Client: An arginine on one of the target's helices meets both helices of my minibinder. The target is a bacterial ABM domain-containing protein.

Target: MSTAAERKEQSEMTNFVLINPFEVPDEVGDDRFLEGWGRAADYMRSQRGFVGSRLHRAVSPDPRFRFVNVAEWASPQDFRAAVTSPEFRAMAAGTPPNHPALYEVVRVV

Starting binder: MTEEERRKEEILRRIERVIEEGARRLAGASERDRQRFEAAAGELYQTIFSRNAPAAEVERLLARFRALIDELLRRMQ

In silico complex, binder last:
């Protein structure tokens, strides 16, 4: 028999993931990049449908993508609304080259 | 005001109109196709403005987005 908690957990498994690798030039130090990311995170955490975000730093010594952001969204509609705002556009100016795309899970092991 | 700044504002308004019109025209599409549209729209906007993409790349990305909208509209028929 399914419980209310199990149904809620199953519903939450349909979340979408924005994956955004950043090509951060060497002259941009980690602290400067993290400051910009922090401002974007402050904006995102108040947006409808934002679930959470994890910023990852490359472990190898000479990566093409020094940082990769992984953010969960409840829906593509909520993601689109959040990133098409004037506030997001103002914050995003000057961001290092990046490659955002929204994904869904198609396989789990 | 520079010519580049004026051009970027025009591109912004154009992108916003294409997104708004696409959303309106695809309101009757399947949930899956609406999700594909919304993901593509957000990705387009974020890519162009967070990356400060050059004009030639903007036109290519917008053309691909319009082609997606056309395909999704055909699927509604």
């Amino acid at each position: 028999m399914s419980t209310a908690a199990e149904r809620k957990e199953q519903s939450e498994m349909t979340n979408f993931v924005l994956i955004n690798p950043f090509e951060v030039p060497d002259e941009v130090g980690d602290d400067r990049f993290l400051e910009g990311w922090g401002r974007a995170a402050d904006y995102m955490r108040s947006q409808r449908g934002f679930v959470g975000s994890r910023l990852h730093r490359a472990v190898s010594p000479d990566p093409r993508f020094r940082f990769v952001n992984v953010a969960e969204w409840a829906s593509p509609q909520d993601f689109r609304a959040a990133v098409t705002s004037p506030e997001f556009r103002a914050m995003a100016a000057g961001t290092p080259p990046n490659h955002p795309a929204l994904y869904e899970v198609v396989r789990v092991v | 005001m520079t010519e580049e700044e004026r051009r970027k504002e025009e591109i912004l308004r154009r992108i916003e109109r294409v997104i708004e019109e696409g959303a309106r025209r695809l309101a009757g599409a399947s949930e899956r196709d609406r999700q594909r549209f919304e993901a593509a729209a957000g990705e387009l906007y974020q890519t162009i403005f967070s990356r400060n993409a050059p004009a030639a790349e903007v036109e290519r990305l917008l053309a691909r987005f319009r082609a997606l909208i056309d395909e999704l509209l055909r699927r509604m028929q």

Consultant: That is target R89, although most of the site faces only the binder's second helix. All structures and outcomes here come from comparing computed models, and none is measured.

Client: What does binder mutation E38→Q, in the second helix, do to complex formation?

Consultant: It is predicted to be strongly disfavoured. E38 rests against target P76 and Q77 and forms a salt bridge with R80. Glutamine removes the charge, but this design cannot be placed reliably, so the cause is uncertain. The start remains the running best.

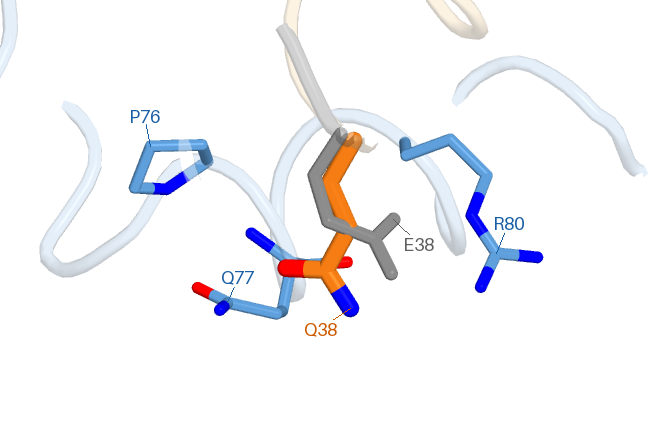
E38→Q overlaid on the earlier pose near target P76, Q77 and R80, with the old side chain gray, the new orange and target residues blue. Only one of the repeated predictions is pictured each time, with dashes for its possible hydrogen bonds; the description keeps to bonds found in a majority of the models.

Client: Tell me whether E43→S affects binding.

Consultant: It seems to: predicted binding weakens sharply. E43 lies against target F79 and A101 and hydrogen-bonds to the L102 backbone. Serine only grazes them, so it is probably too short. Binder L12 also loses target R89.

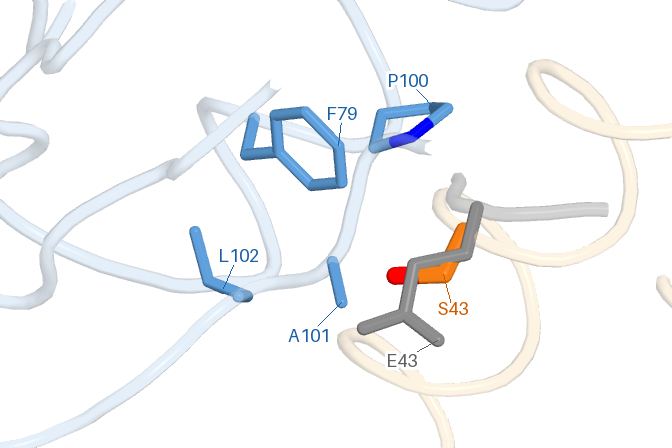
E43→S beside target F79, P100, A101 and L102.

Client: Consider G42→Y. Does it raise, lower or preserve binding?

Consultant: It lowers predicted binding greatly. G42 just brushes target F79, R80 and V83. A tyrosine ring may not fit where the helix passes so close, though there is no trustworthy pose to confirm that.

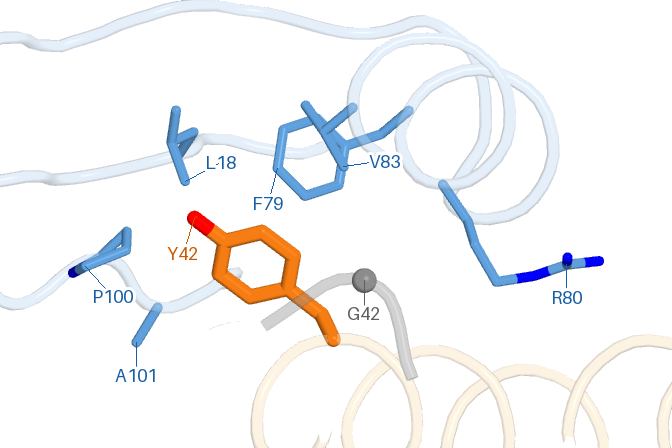
G42→Y among target L18, F79, R80 and V83.

Client: Should I expect R32→I/F49→P to boost binding?

Consultant: No, expect a decline. R32 pairs with target E104 and F49 leans on target R89, while neither replacement holds a steady contact. Proline may also distort the helix, but this design cannot separate the two mutations.

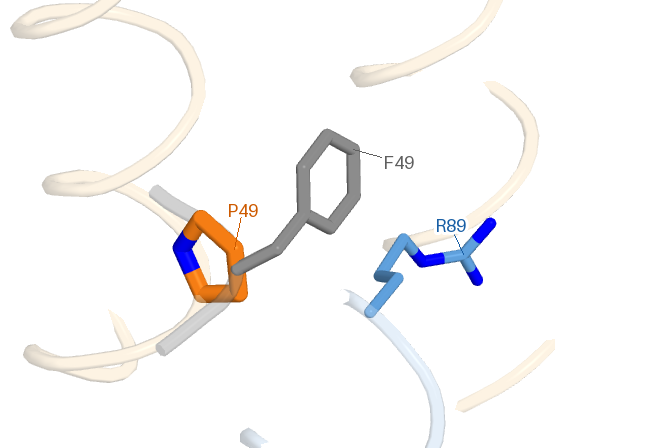
F49→P near target R89.

Client: Predict how Y45→E affects complex formation.

Consultant: It is predicted to be heavily disfavoured. Y45 covers target V83 and T84 and hydrogen-bonds to R89, whereas glutamate keeps only T84. Binder L12 and E43 lose contacts too. A carboxylate probably suits this partly nonpolar surface poorly.

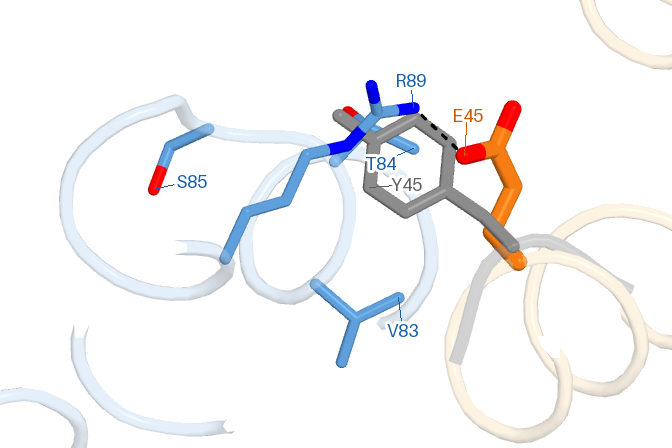
Y45→E beside target V83, T84 and R89.

Client: Does Q46→F affect binding?

Consultant: It appears to: predicted binding improves. Q46 touches target V83, F88 and P100. Phenylalanine keeps those and reaches L18 and F79, apparently filling a hydrophobic pocket better than a polar amide can. Although binder E43 loses target F79, this becomes the running best.

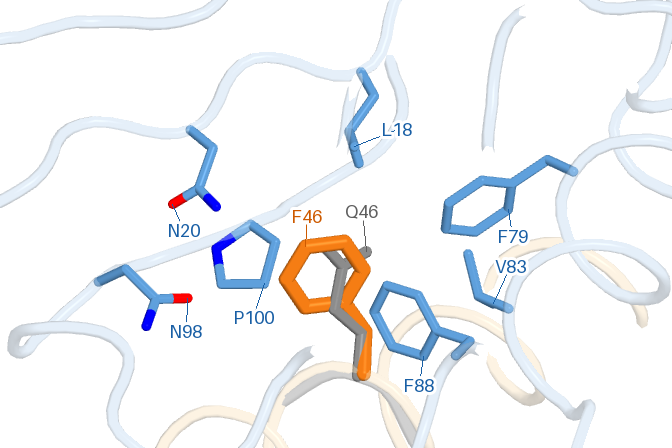
Q46→F among target L18, F79, V83, F88 and P100.

Client: Does adding L12→I/S50→T raise, lower or preserve binding?

Consultant: It preserves predicted binding. In the first helix, isoleucine meets target R89 as leucine does. Threonine retains serine's hydrogen bond to target N98 and adds contact with A92 and T95, without evident benefit. Neither mutation is kept.

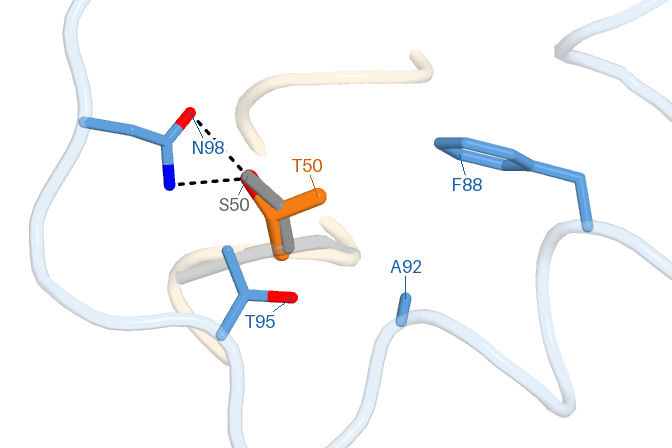
S50→T near target F88, A92, T95 and N98.

Client: Is R32→H likely to boost binding?

Consultant: No, expect little change. The salt bridge to target E104 disappears, while binder E43 regains target F79. That bridge seems dispensable, as solvent-exposed ion pairs often are. The running best stands.

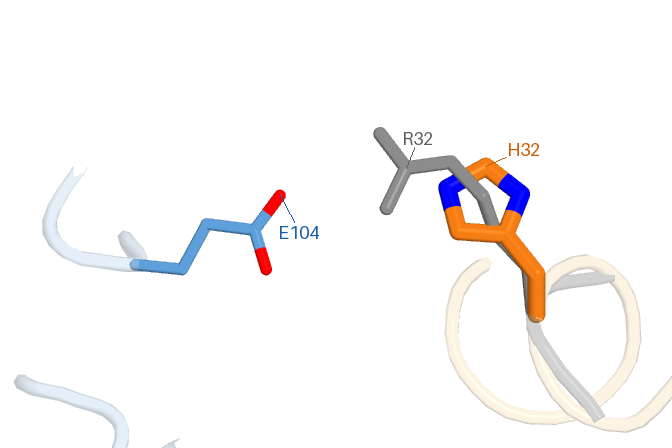
R32→H near target E104.

Client: What is the outlook for the complex with Y45→E/S50→G?

Consultant: Its formation is predicted to be strongly disfavoured. Glutamate gains a salt bridge to target R89 but gives up V83. Glycine loses the hydrogen bond to target N98, and binder R51 loses its bonds to target N98 and H99. Y45→E alone fares badly in the starting binder, so glycine's share is unclear.

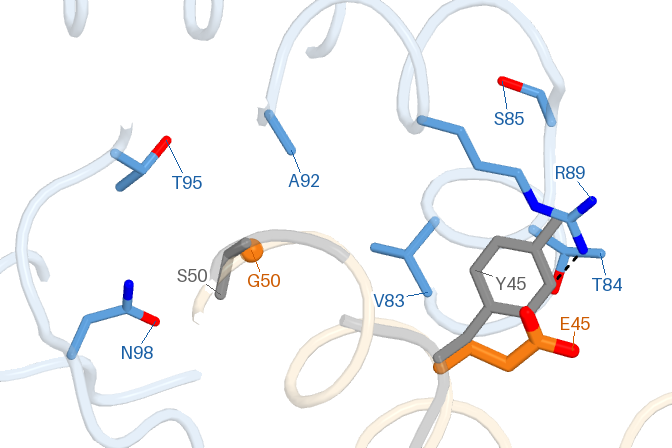
Y45→E/S50→G with target V83, T84, R89 and N98.

Client: Tell me whether E38→N/E43→D changes binding.

Consultant: It seems to: modelled binding is far weaker. Asparagine trades the salt bridge with target R80 for a hydrogen bond, while aspartate keeps the contacts with target A101 and L102. Both side chains are shorter, but the contacts hardly explain so large a drop.

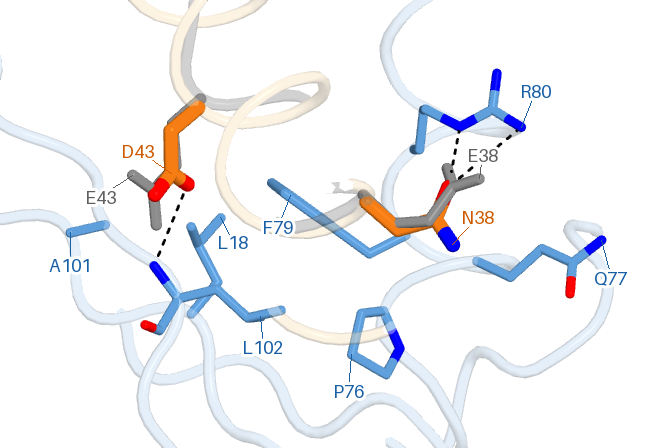
E38→N/E43→D with target P76, Q77, R80, A101 and L102.

Client: Consider Y45→M/R51→N. Which way does binding go, if either?

Consultant: Predicted binding rises. Of tyrosine's target contacts, methionine keeps only T84. Asparagine gives up target H99 but engages N98 through both backbone and side chain. Meanwhile binder F49 settles against target T84 and F88, and binder E9 pairs with target R89 as binder L12 withdraws. The gain may lie in this rearrangement, and neither mutation can be credited alone. Both join F46 in the running best.

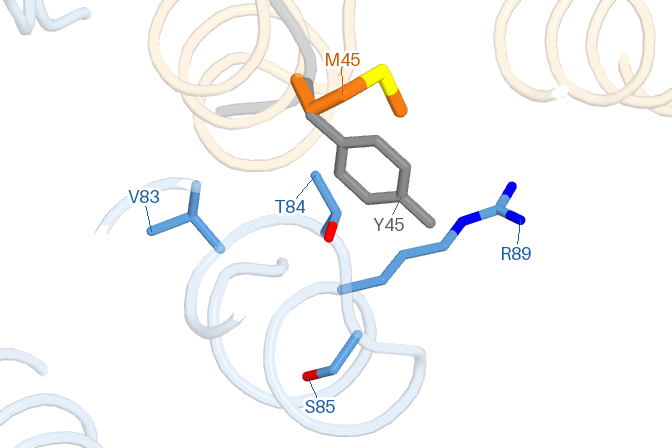
Y45→M beside target V83, T84 and R89.

Client: Should I expect a boost from T47→D/S50→H?

Consultant: No, expect weaker binding. Binder position 47 scarcely reaches the target either way. Histidine contacts target F88, M91 and A92 but loses T95 and serine's side-chain bond to N98. Binder F49 leaves target T84 and F88, perhaps crowded by histidine, although aspartate could also contribute.

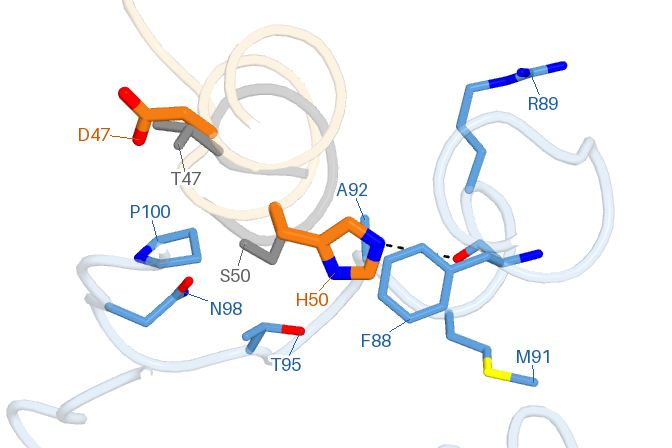
T47→D/S50→H with target F88, M91, A92, T95 and N98.

Client: Predict the effect of Q35→M/E38→N on complex formation.

Consultant: It is predicted to be essentially unaffected, so neither is kept. Methionine retains target P76 and adds target F16, while asparagine again hydrogen-bonds to target R80. A charge at binder position 38 thus seems unnecessary here, though methionine may offset a loss.

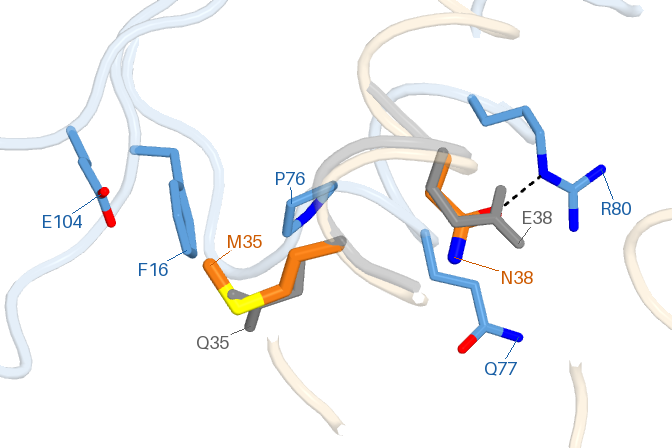
Q35→M/E38→N near target F16, P76, Q77 and R80.

Client: Does E43→I alter binding?

Consultant: Not appreciably in the predictions, so E43 stays. Isoleucine loses the hydrogen bond to target L102 but nestles against F79, P100, A101 and L102. Given serine's result, enough bulk to cover this patch may matter more than charge.

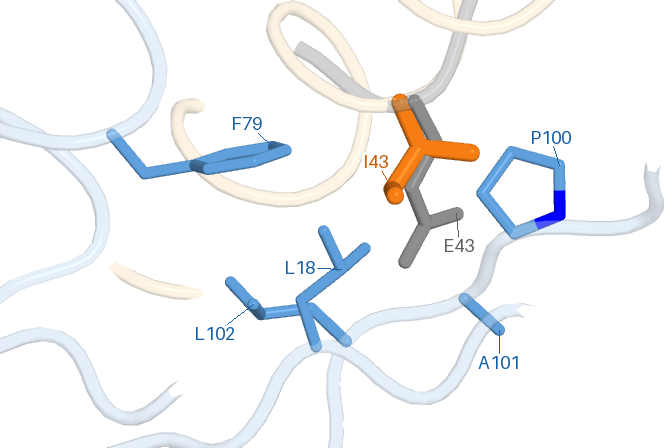
E43→I beside target F79, P100, A101 and L102.

Client: Take M45→E/S50→N. Is binding raised, lowered or preserved?

Consultant: Predicted binding is lowered greatly. Glutamate keeps target T84 and pairs with R89. Asparagine exchanges target T95 and N98 for F88 and A92, and binder I19 and A41 lose target R80. Either mutation may contribute, but every design with binder E45 fares badly, salt bridge or not.

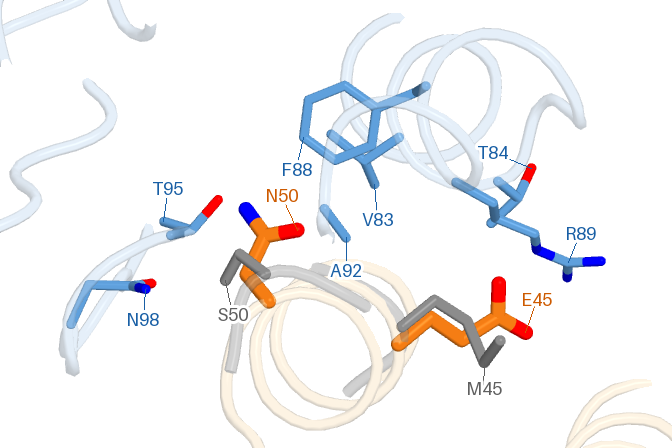
M45→E/S50→N with target T84, F88, R89, A92 and N98.

Client: Would A23→E/S50→T boost binding?

Consultant: No, expect about the same. A23, in the first helix, has no stable contact, whereas glutamate pairs with target R80. Threonine keeps target T95 and a hydrogen bond to N98, and adds F88. Binder F49 loses target T84, possibly cancelling any gain. The running best is unchanged.

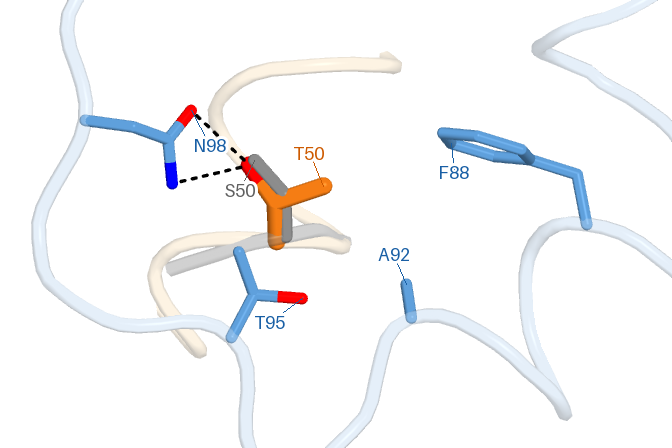
S50→T among target F88, A92, T95 and N98.

Client: What does L12→I alone do to complex formation?

Consultant: It is predicted to make no real difference. Both side chains only skim target R89, which probably leaves little to gain. Binder S50 loses its backbone hydrogen bond to target N98 at no apparent cost.

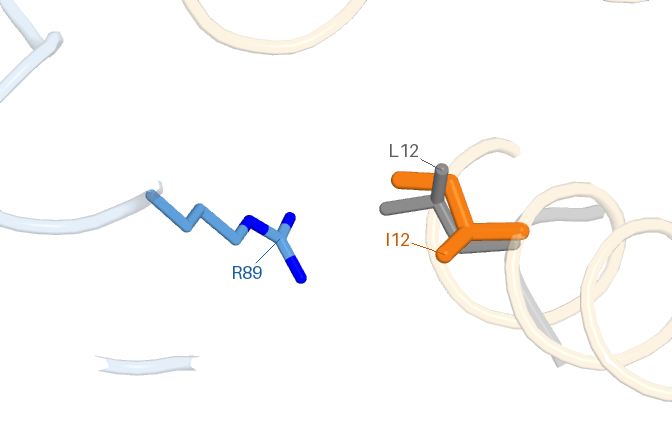
L12→I near target R89.

Client: Which design is best overall, and what does this target want?

Consultant: The best carries Q46→F/Y45→M/R51→N. It is predicted to bind better than the start, with a confidently modelled interface.

Final binder: MTEEERRKEEILRRIERVIEEGARRLAGASERDRQRFEAAAGELMFTIFSNNAPAAEVERLLARFRALIDELLRRMQ

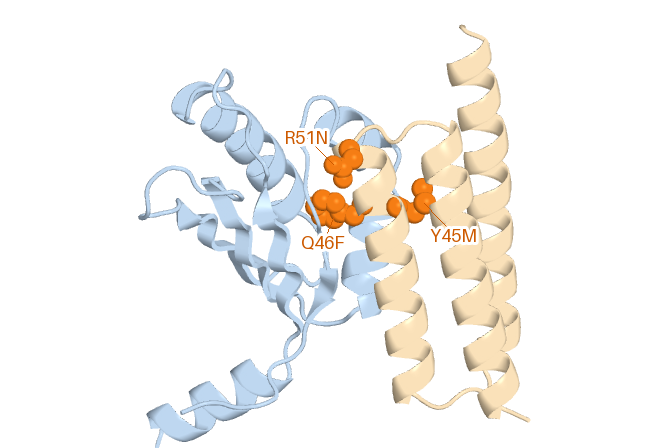
The final complex, with the target pale blue, the binder pale orange and the side chains of Q46→F/Y45→M/R51→N as orange spheres.

Consultant: The predictions favour a binder helix that places phenylalanine 46 among target L18, F79, V83, F88 and P100. Beside it, they favour an uncharged, largely hydrophobic residue at 45, and F49 against target T84, F88 and R89. A small hydroxyl side chain at binder 50 and asparagine at 51 suit target N98. Binder 43 appears to need reach or bulk, from glutamate or isoleucine, and glutamate is the safest choice at 38, facing target R80.

They argue against a large ring at binder 42, serine at 43 and glutamate at 45, and more tentatively against proline at 49 or histidine at 50. Extra salt bridges bring no dependable predicted gain, whereas filling the hydrophobic pocket does help in the models.